The target is an ankyrin repeat domain-containing protein from Thiolapillus sp.

Target sequence: MNDLKKLFEQAVEGNLPPDFDQWGLKDDWGSSVAHVAAKHGHLPPEFDQWGIMNDEGWTVAHSAAFHGHLPPDFDRWDLKDIAEWSVRDIYDLWKKNADKMKGE

Starting nanobody, numbered sequentially along the chain: QVQLVESGGGLVQVGGSLRLSCVVSGSIFSDYDAGWYRQAPGKRREMVADITDQGVELYAGSVKGRFTISRDNAKKTSYLQMNNVKPEDTGVYYCRLWDFAIYWGQGTQVTVSS

The two are predicted to dock like this:
Amino acid sequence: MNDLKKLFEQAVEGNLPPDFDQWGLKDDWGSSVAHVAAKHGHLPPEFDQWGIMNDEGWTVAHSAAFHGHLPPDFDRWDLKDIAEWSVRDIYDLWKKNADKMKGE
Amino acid sequence: QVQLVESGGGLVQVGGSLRLSCVVSGSIFSDYDAGWYRQAPGKRREMVADITDQGVELYAGSVKGRFTISRDNAKKTSYLQMNNVKPEDTGVYYCRLWDFAIYWGQGTQVTVSS
């Protein structure tokens, strides 16, 4: 029961086991281990399951984009969330905010 | 324990303004995304606005340009400024925090009258 909570804590901290592969495991609110890891920038370099959707209709890629953690070679820009926002749309929001912070 | 308490709801005239606040008790806030969602009678709960811990803002198309989300990490508070309100903005507004867990407030009623 609390093993899932431990995995999510590890996703937050970047301490998931090296060969972890249960990226689609969800908490009670429908957020996956992958979404949490993406939010915190802790997805491994070869992660490729960008299309996993949480219960709010976002892909893992949307979560990474919103928090500024897309890898430099990311190429799934056309993935859409339930509201038809692309990953590129979300990245542009993040980038606009990041550029504003640099100009201040 | 973590509790989210919304305030600021009530009756507002079409075209008017209202400011919702969500105060978070407990030890969390700064690393969490904060959001506002709403639910009209007979409809599903929908996103209104989200803001990351770094200040990236996302809005539903129906409120963009009229509503503004903000946060004050020192006060553990998120805000939704509702301007130029319309009848379709009527509903129960819920604040949300998200990281590895999701926390919801109890909801505050907003009623837009002509």
């Amino acid at each position: 029961m609390n093993d899932l909570k431990k995995l999510f804590e590890q996703a937050v901290e970047g301490n998931l086991p090296p060969d972890f592969d249960q990226w689609g495991l969800k908490d009670d609110w429908g957020s996956s281990v992958a979404h949490v890891a993406a939010k915190h920038g802790h997805l491994p370099p070869e992660f490729d399951q960008w299309g996993i959707m949480n219960d709010e209709g976002w892909t893992v890629a949307h979560s990474a984009a919103f928090h500024g953690h897309l890898p430099p070679d990311f190429d799934r820009w056309d993935l859409k969330d339930i509201a038809e926002w692309s990953v590129r749309d979300i990245y542009d929001l993040w980038k606009k905010n990041a550029d504003k912070m640099k100009g201040e | 324990q973590v509790q989210l308490v919304e305030s600021g709801g009530g009756l507002v005239q079409v075209g008017g303004s209202l400011r919702l606040s969500c105060v978070v008790s407990g030890s969390i806030f700064s690393d969490y995304d904060a959001g506002w969602y709403r639910q009209a009678p007979g409809k599903r709960r929908e996103m209104v606005a989200d803001i990351t811990d770094q200040g990236v803002e996302l809005y539903a198309g129906s409120v963009k340009g009229r509503f503004t989300i903000s946060r004050d990490n020192a006060k553990k508070t998120s805000y939704l400024q509702m301007n130029n309100v319309k009848p379709e903005d009527t509903g129960v507004y819920y604040c949300r925090l998200w990281d590895f867990a999701i926390y919801w407030g109890q909801g505050t009623q907003v009623t837009v009258s002509s």

Every structure and binding outcome described here is computed rather than measured.

Trial 1 introduces T52A+G55A+D99Y into the starting nanobody, the initial template. In CDR2, T52 rests against target F66 and H67 and G55 grazes target N97, while D99 in CDR3 forms a salt bridge with target K39 and a hydrogen bond with H40. Predicted affinity decreases sharply. The variant cannot be placed reliably on the target; losing the charge that pairs with K39 may contribute, but the mutations cannot be judged separately.

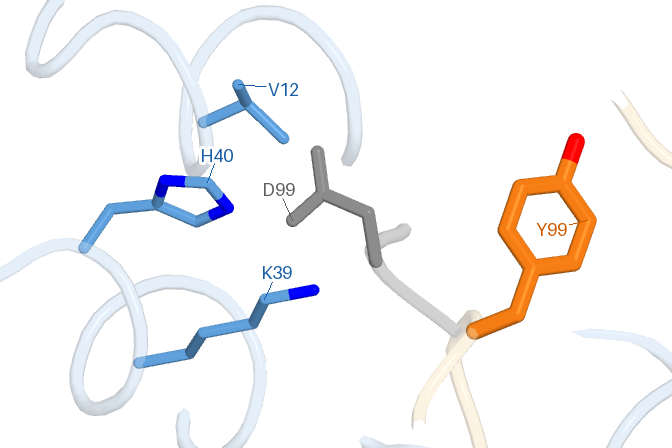
D99Y beside target V12, K39 and H40, with the old side chain in gray, the new one in orange and target residues in blue. Here and below, any dashes link polar atoms that lie close in one sampled model; the discussion ignores those that don't recur across predictions.

Trial 2 makes V56F in CDR2, where the valine sits among target F66, L93, W94 and N97. The variant is predicted to bind far worse. No dependable binding geometry emerges, possibly because a phenyl ring is too large for the space that valine fills.

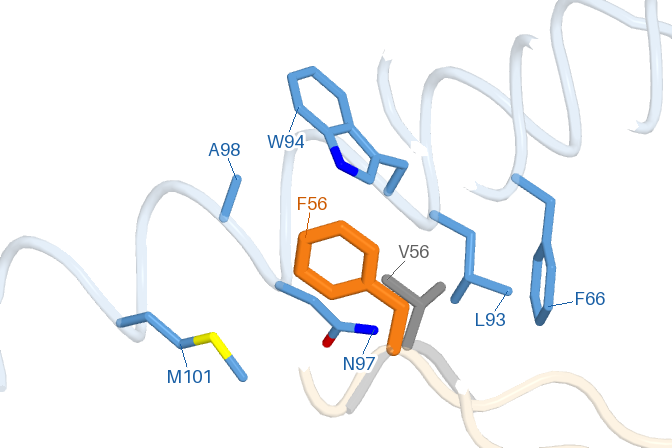
V56F with target F66, L93, W94, N97, A98 and M101.

Trial 3 combines Y32L+L58M+R96K. Y32 in CDR1 brushes target K39, L58 in CDR2 lies against target W58, F66 and W85, and R96 in CDR3 forms a salt bridge with target E56. The predicted effect is strongly negative, and the new contacts are uncertain. Lysine may reproduce arginine's pairing poorly, or altered packing at the other positions may be responsible.

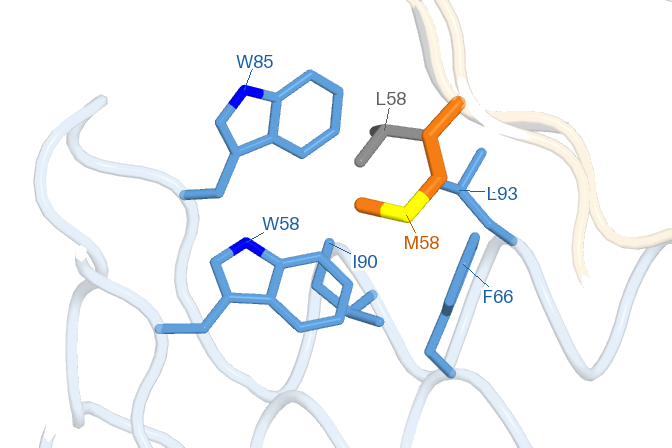
L58M, superimposed on the template's pose, with target W58, F66, W85, I90 and L93.

Trial 4, G55S, changes the CDR2 glycine that lightly touches target N97. Predicted affinity falls steeply, and the complex is no longer well defined. So marginal a contact hardly explains this; the loop may need a backbone conformation that glycine adopts more easily than other residues.

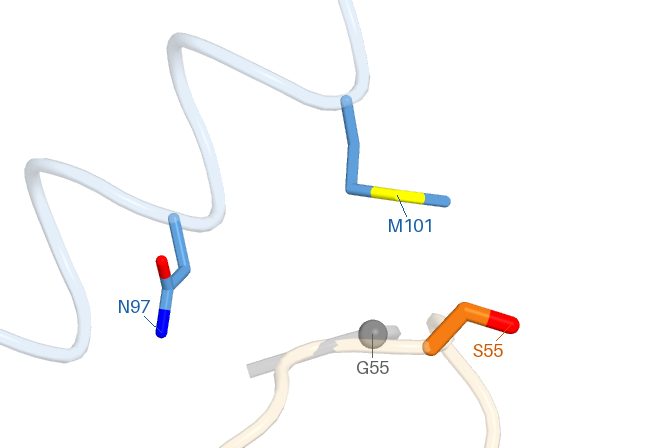
G55S near target N97 and M101.

Trial 5 tests G55D at the same glycine next to target N97. This variant is also predicted to bind much worse and has no trustworthy pose. The similar results for neutral and charged side chains suggest a constraint of backbone shape or space more than of charge.

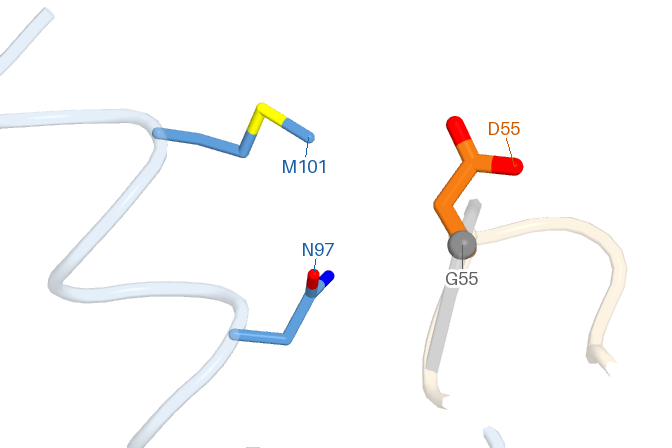
G55D, overlaid on the template's pose, near target N97 and M101.

Trial 6 applies T52G+E57D+W98F. T52 contacts target F66 and H67, and E57 skims target L93. W98 in CDR3 lies against target S31 and K39, with a hydrogen bond to the former and a backbone hydrogen bond to the latter. Predicted affinity decreases, and the binding mode is unresolved. Phenylalanine lacks tryptophan's hydrogen bond donor and glycine removes threonine's packing surface, either of which could matter.

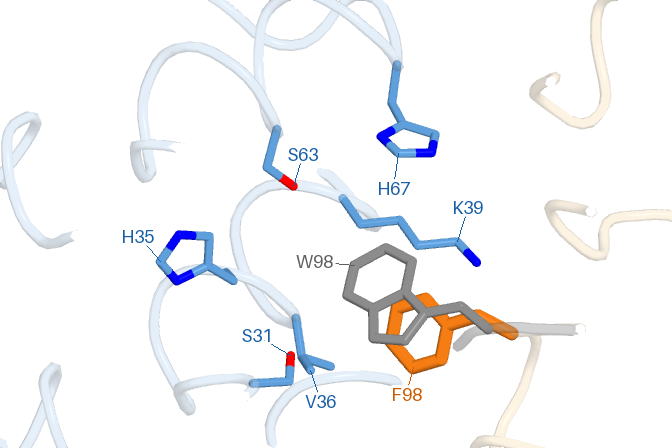
W98F with target S31, H35, V36, K39, S63 and H67.

Trial 7, V56S, replaces the valine nestled against target F66, L93, W94 and N97. The predicted effect is large and negative. No reliable contacts can be assigned, but a small polar serine would probably cover this mostly hydrophobic patch poorly.

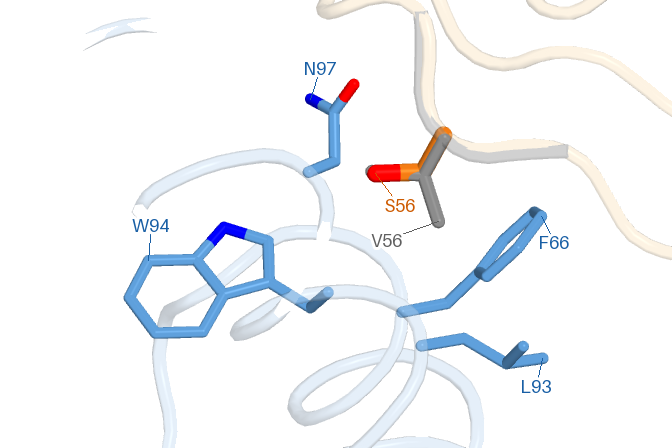
V56S, placed on the template's pose, with target F66, L93, W94 and N97.

Trial 8 makes F100M in CDR3, where the phenylalanine leans on target F8 and V12. Predicted affinity increases, and the variant becomes the template. M100 keeps those contacts and also reaches target E9, suggesting that a flexible chain follows this helical surface better than a rigid ring.

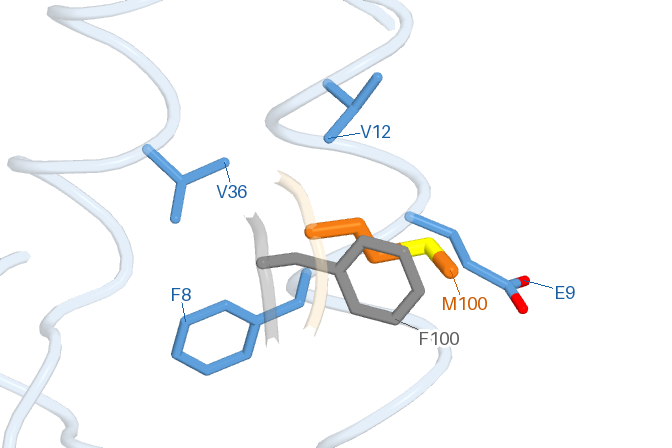
F100M with target F8, E9, V12 and V36.

Trial 9 introduces V56Y at the valine bordered by target F66, L93, W94 and N97. The variant is predicted to bind far worse than the new template, with no convincing placement on the target. Together with phenylalanine and serine, tyrosine points to a site that needs a side chain both compact and nonpolar.

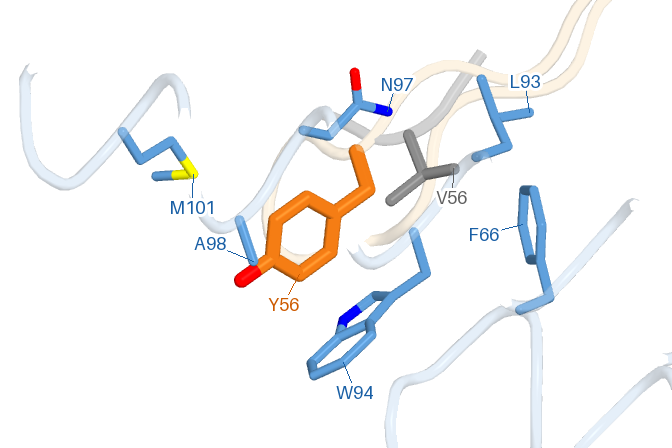
V56Y with target F66, L93, W94, N97, A98 and M101.

Trial 10 tests L58D. In the current template, this leucine touches target W58, F66, W85, I90 and L93. Predicted affinity drops greatly, and the bound arrangement becomes uncertain. A short carboxylate side chain would probably give up hydrophobic packing and be costly to strip of water here.

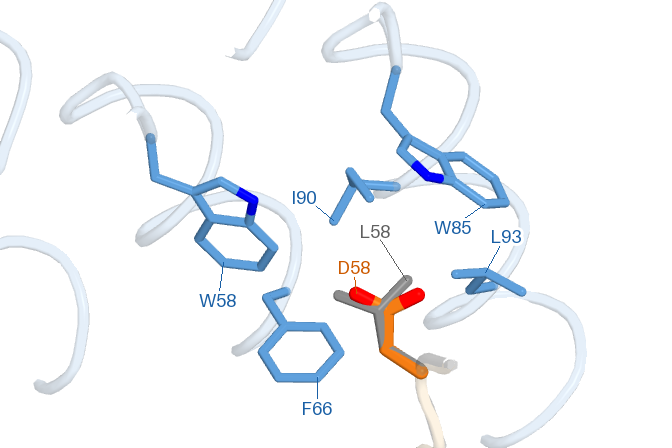
L58D, superimposed on the template's pose, with target W58, F66, W85, I90 and L93.

Trial 11 alters CDR3 with W98K+M100R+I102T. In the template, W98 lies against target H35, V36 and K39, retaining its hydrogen bonds to S31 and K39. M100 contacts target F8, E9 and V12, and I102 rests on target W29. The predicted effect is strongly positive, and all three mutations enter the template. K98 keeps the backbone hydrogen bond to target K39 and gains a salt bridge with E56. R100 forms a salt bridge with target E9 while still touching V12, and T102 stays on target W29. Pairing with the target's glutamates plausibly drives the gain, although no single mutation can be credited.

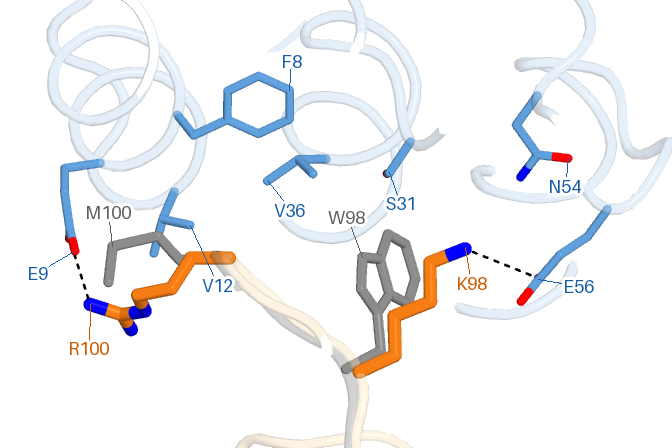
W98K+M100R with target F8, E9, V12, S31, V36, N54 and E56.

Trial 12 makes L58K, at a leucine now contacting target W58, F66 and L93. Predicted affinity is essentially unchanged, so the template keeps leucine. K58 touches the same residues plus target W85 and I90. Unlike aspartate, lysine has a long hydrocarbon stem that may stand in for leucine while its charge reaches solvent.

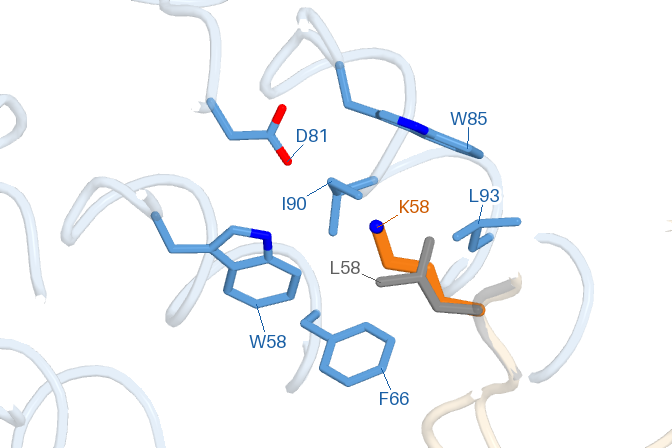
L58K with target W58, F66, D81, W85, I90 and L93.

Trial 13 combines D50L+T52E+T102E. D50 in CDR2 abuts target F66, T52 meets target F66 and H67, and T102 lies on target W29. The variant is predicted to bind much worse. L50 only grazes target F66, E52 and E102 keep their predecessors' partners, and the salt bridge from binder K98 to target E56 disappears. Glutamates pressed against aromatic rings may be unfavorable and may shift the interface, but the individual contributions are unknown.

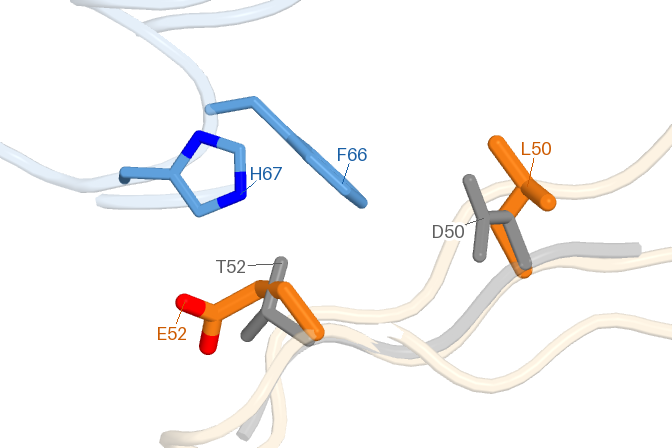
D50L+T52E with target F66 and H67.

Trial 14, D53P, changes a CDR2 residue that has no consistent contact with the target. Predicted affinity increases, and the mutation is carried into the template. P53 makes no lasting contact either, so contacts do not explain the gain. Proline may stiffen the loop in a suitable shape, or removing a negative charge may help against this acidic target.

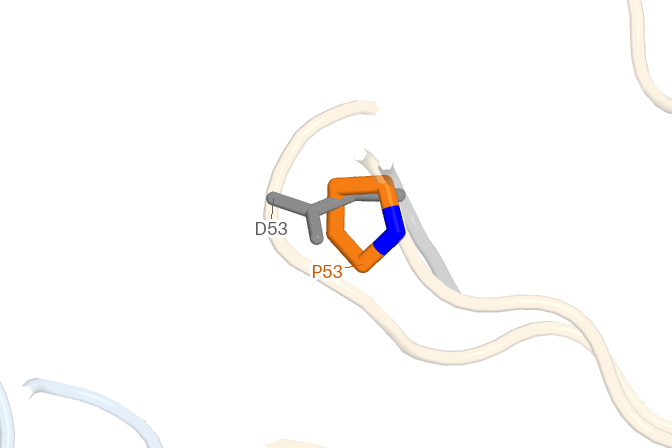
D53P, with no target residue near enough to be drawn.

Trial 15 lengthens the aspartate beside target F66 with D50E. The predicted effect is roughly neutral, and the template retains D50. E50 brings its charge close to the like charge of target E56, so the added reach seems to offer no benefit, though any repulsion appears tolerable.

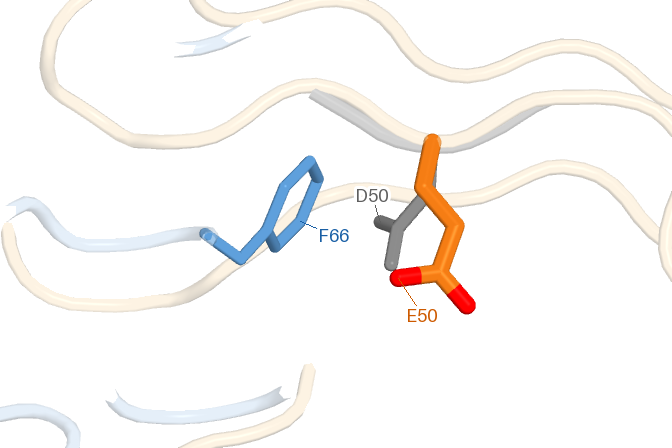
D50E with target F66.

Trial 16, K98P, replaces the lysine that has a backbone hydrogen bond to target K39 and a salt bridge with E56. Predicted affinity decreases sharply, leaving the template as it was. P98 keeps the hydrogen bond but cannot form the salt bridge. Elsewhere, binder D31 loses its backbone hydrogen bond to target K39, T52 parts from target H67, and L58 from target L93. Binder Y37 gains a hydrogen bond to target E56, R100 a salt bridge with target E13, and W104 contact with target W29. These gains apparently fail to offset the lost charge and a probable shift in how the nanobody sits.

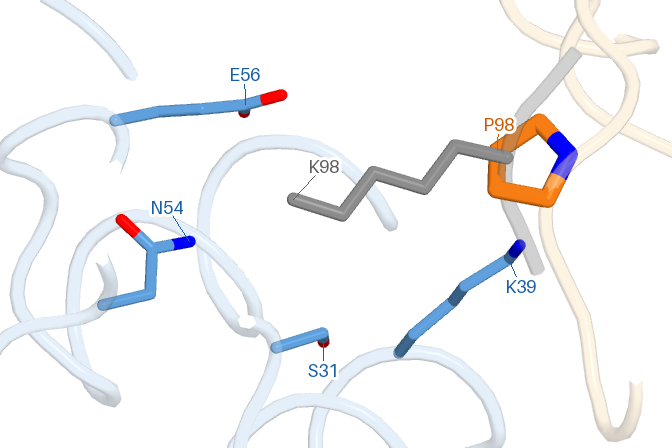
K98P with target S31, K39, N54 and E56.

The best design overall carries D53P+W98K+F100R+I102T, with position 100 reached by way of methionine. It is predicted to bind far better than the starting nanobody, and its interface is modelled with confidence.

Final sequence: QVQLVESGGGLVQVGGSLRLSCVVSGSIFSDYDAGWYRQAPGKRREMVADITPQGVELYAGSVKGRFTISRDNAKKTSYLQMNNVKPEDTGVYYCRLKDRATYWGQGTQVTVSS

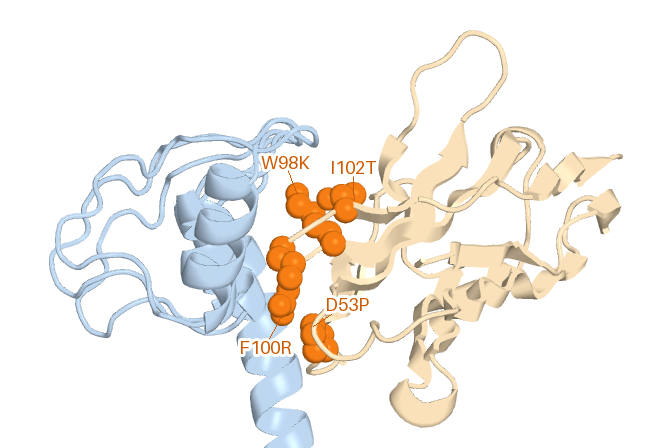
The whole final complex, with the target in pale blue, the binder in pale orange and side chains that differ from the start as orange spheres.

Against this target, the predictions favor a binder that combines complementary charges with compact hydrophobic packing. Basic binder residues R96 and K98 pair with target E56, and R100 with target E9. Acidic binder residues D33 and D99 pair with target K39 and hydrogen-bond to target H67 and H40, respectively. Backbone hydrogen bonds link binder D31 and K98 to target K39, and binder Q54 to target N97, while the small side chains of binder A101 and T102 cover target W29. Several of these positions were never varied alone, so their roles are inferred from the modelled contacts.

In CDR2, T52, V56 and L58 cover the largely hydrophobic surface around target F66. Here the predictions favor a small nonpolar side chain at binder position 56, a substantial aliphatic portion at 58, glycine at 55 and proline at 53. They disfavor aromatic rings or serine at 56, serine or aspartate at 55, aspartate at 58 and proline at 98.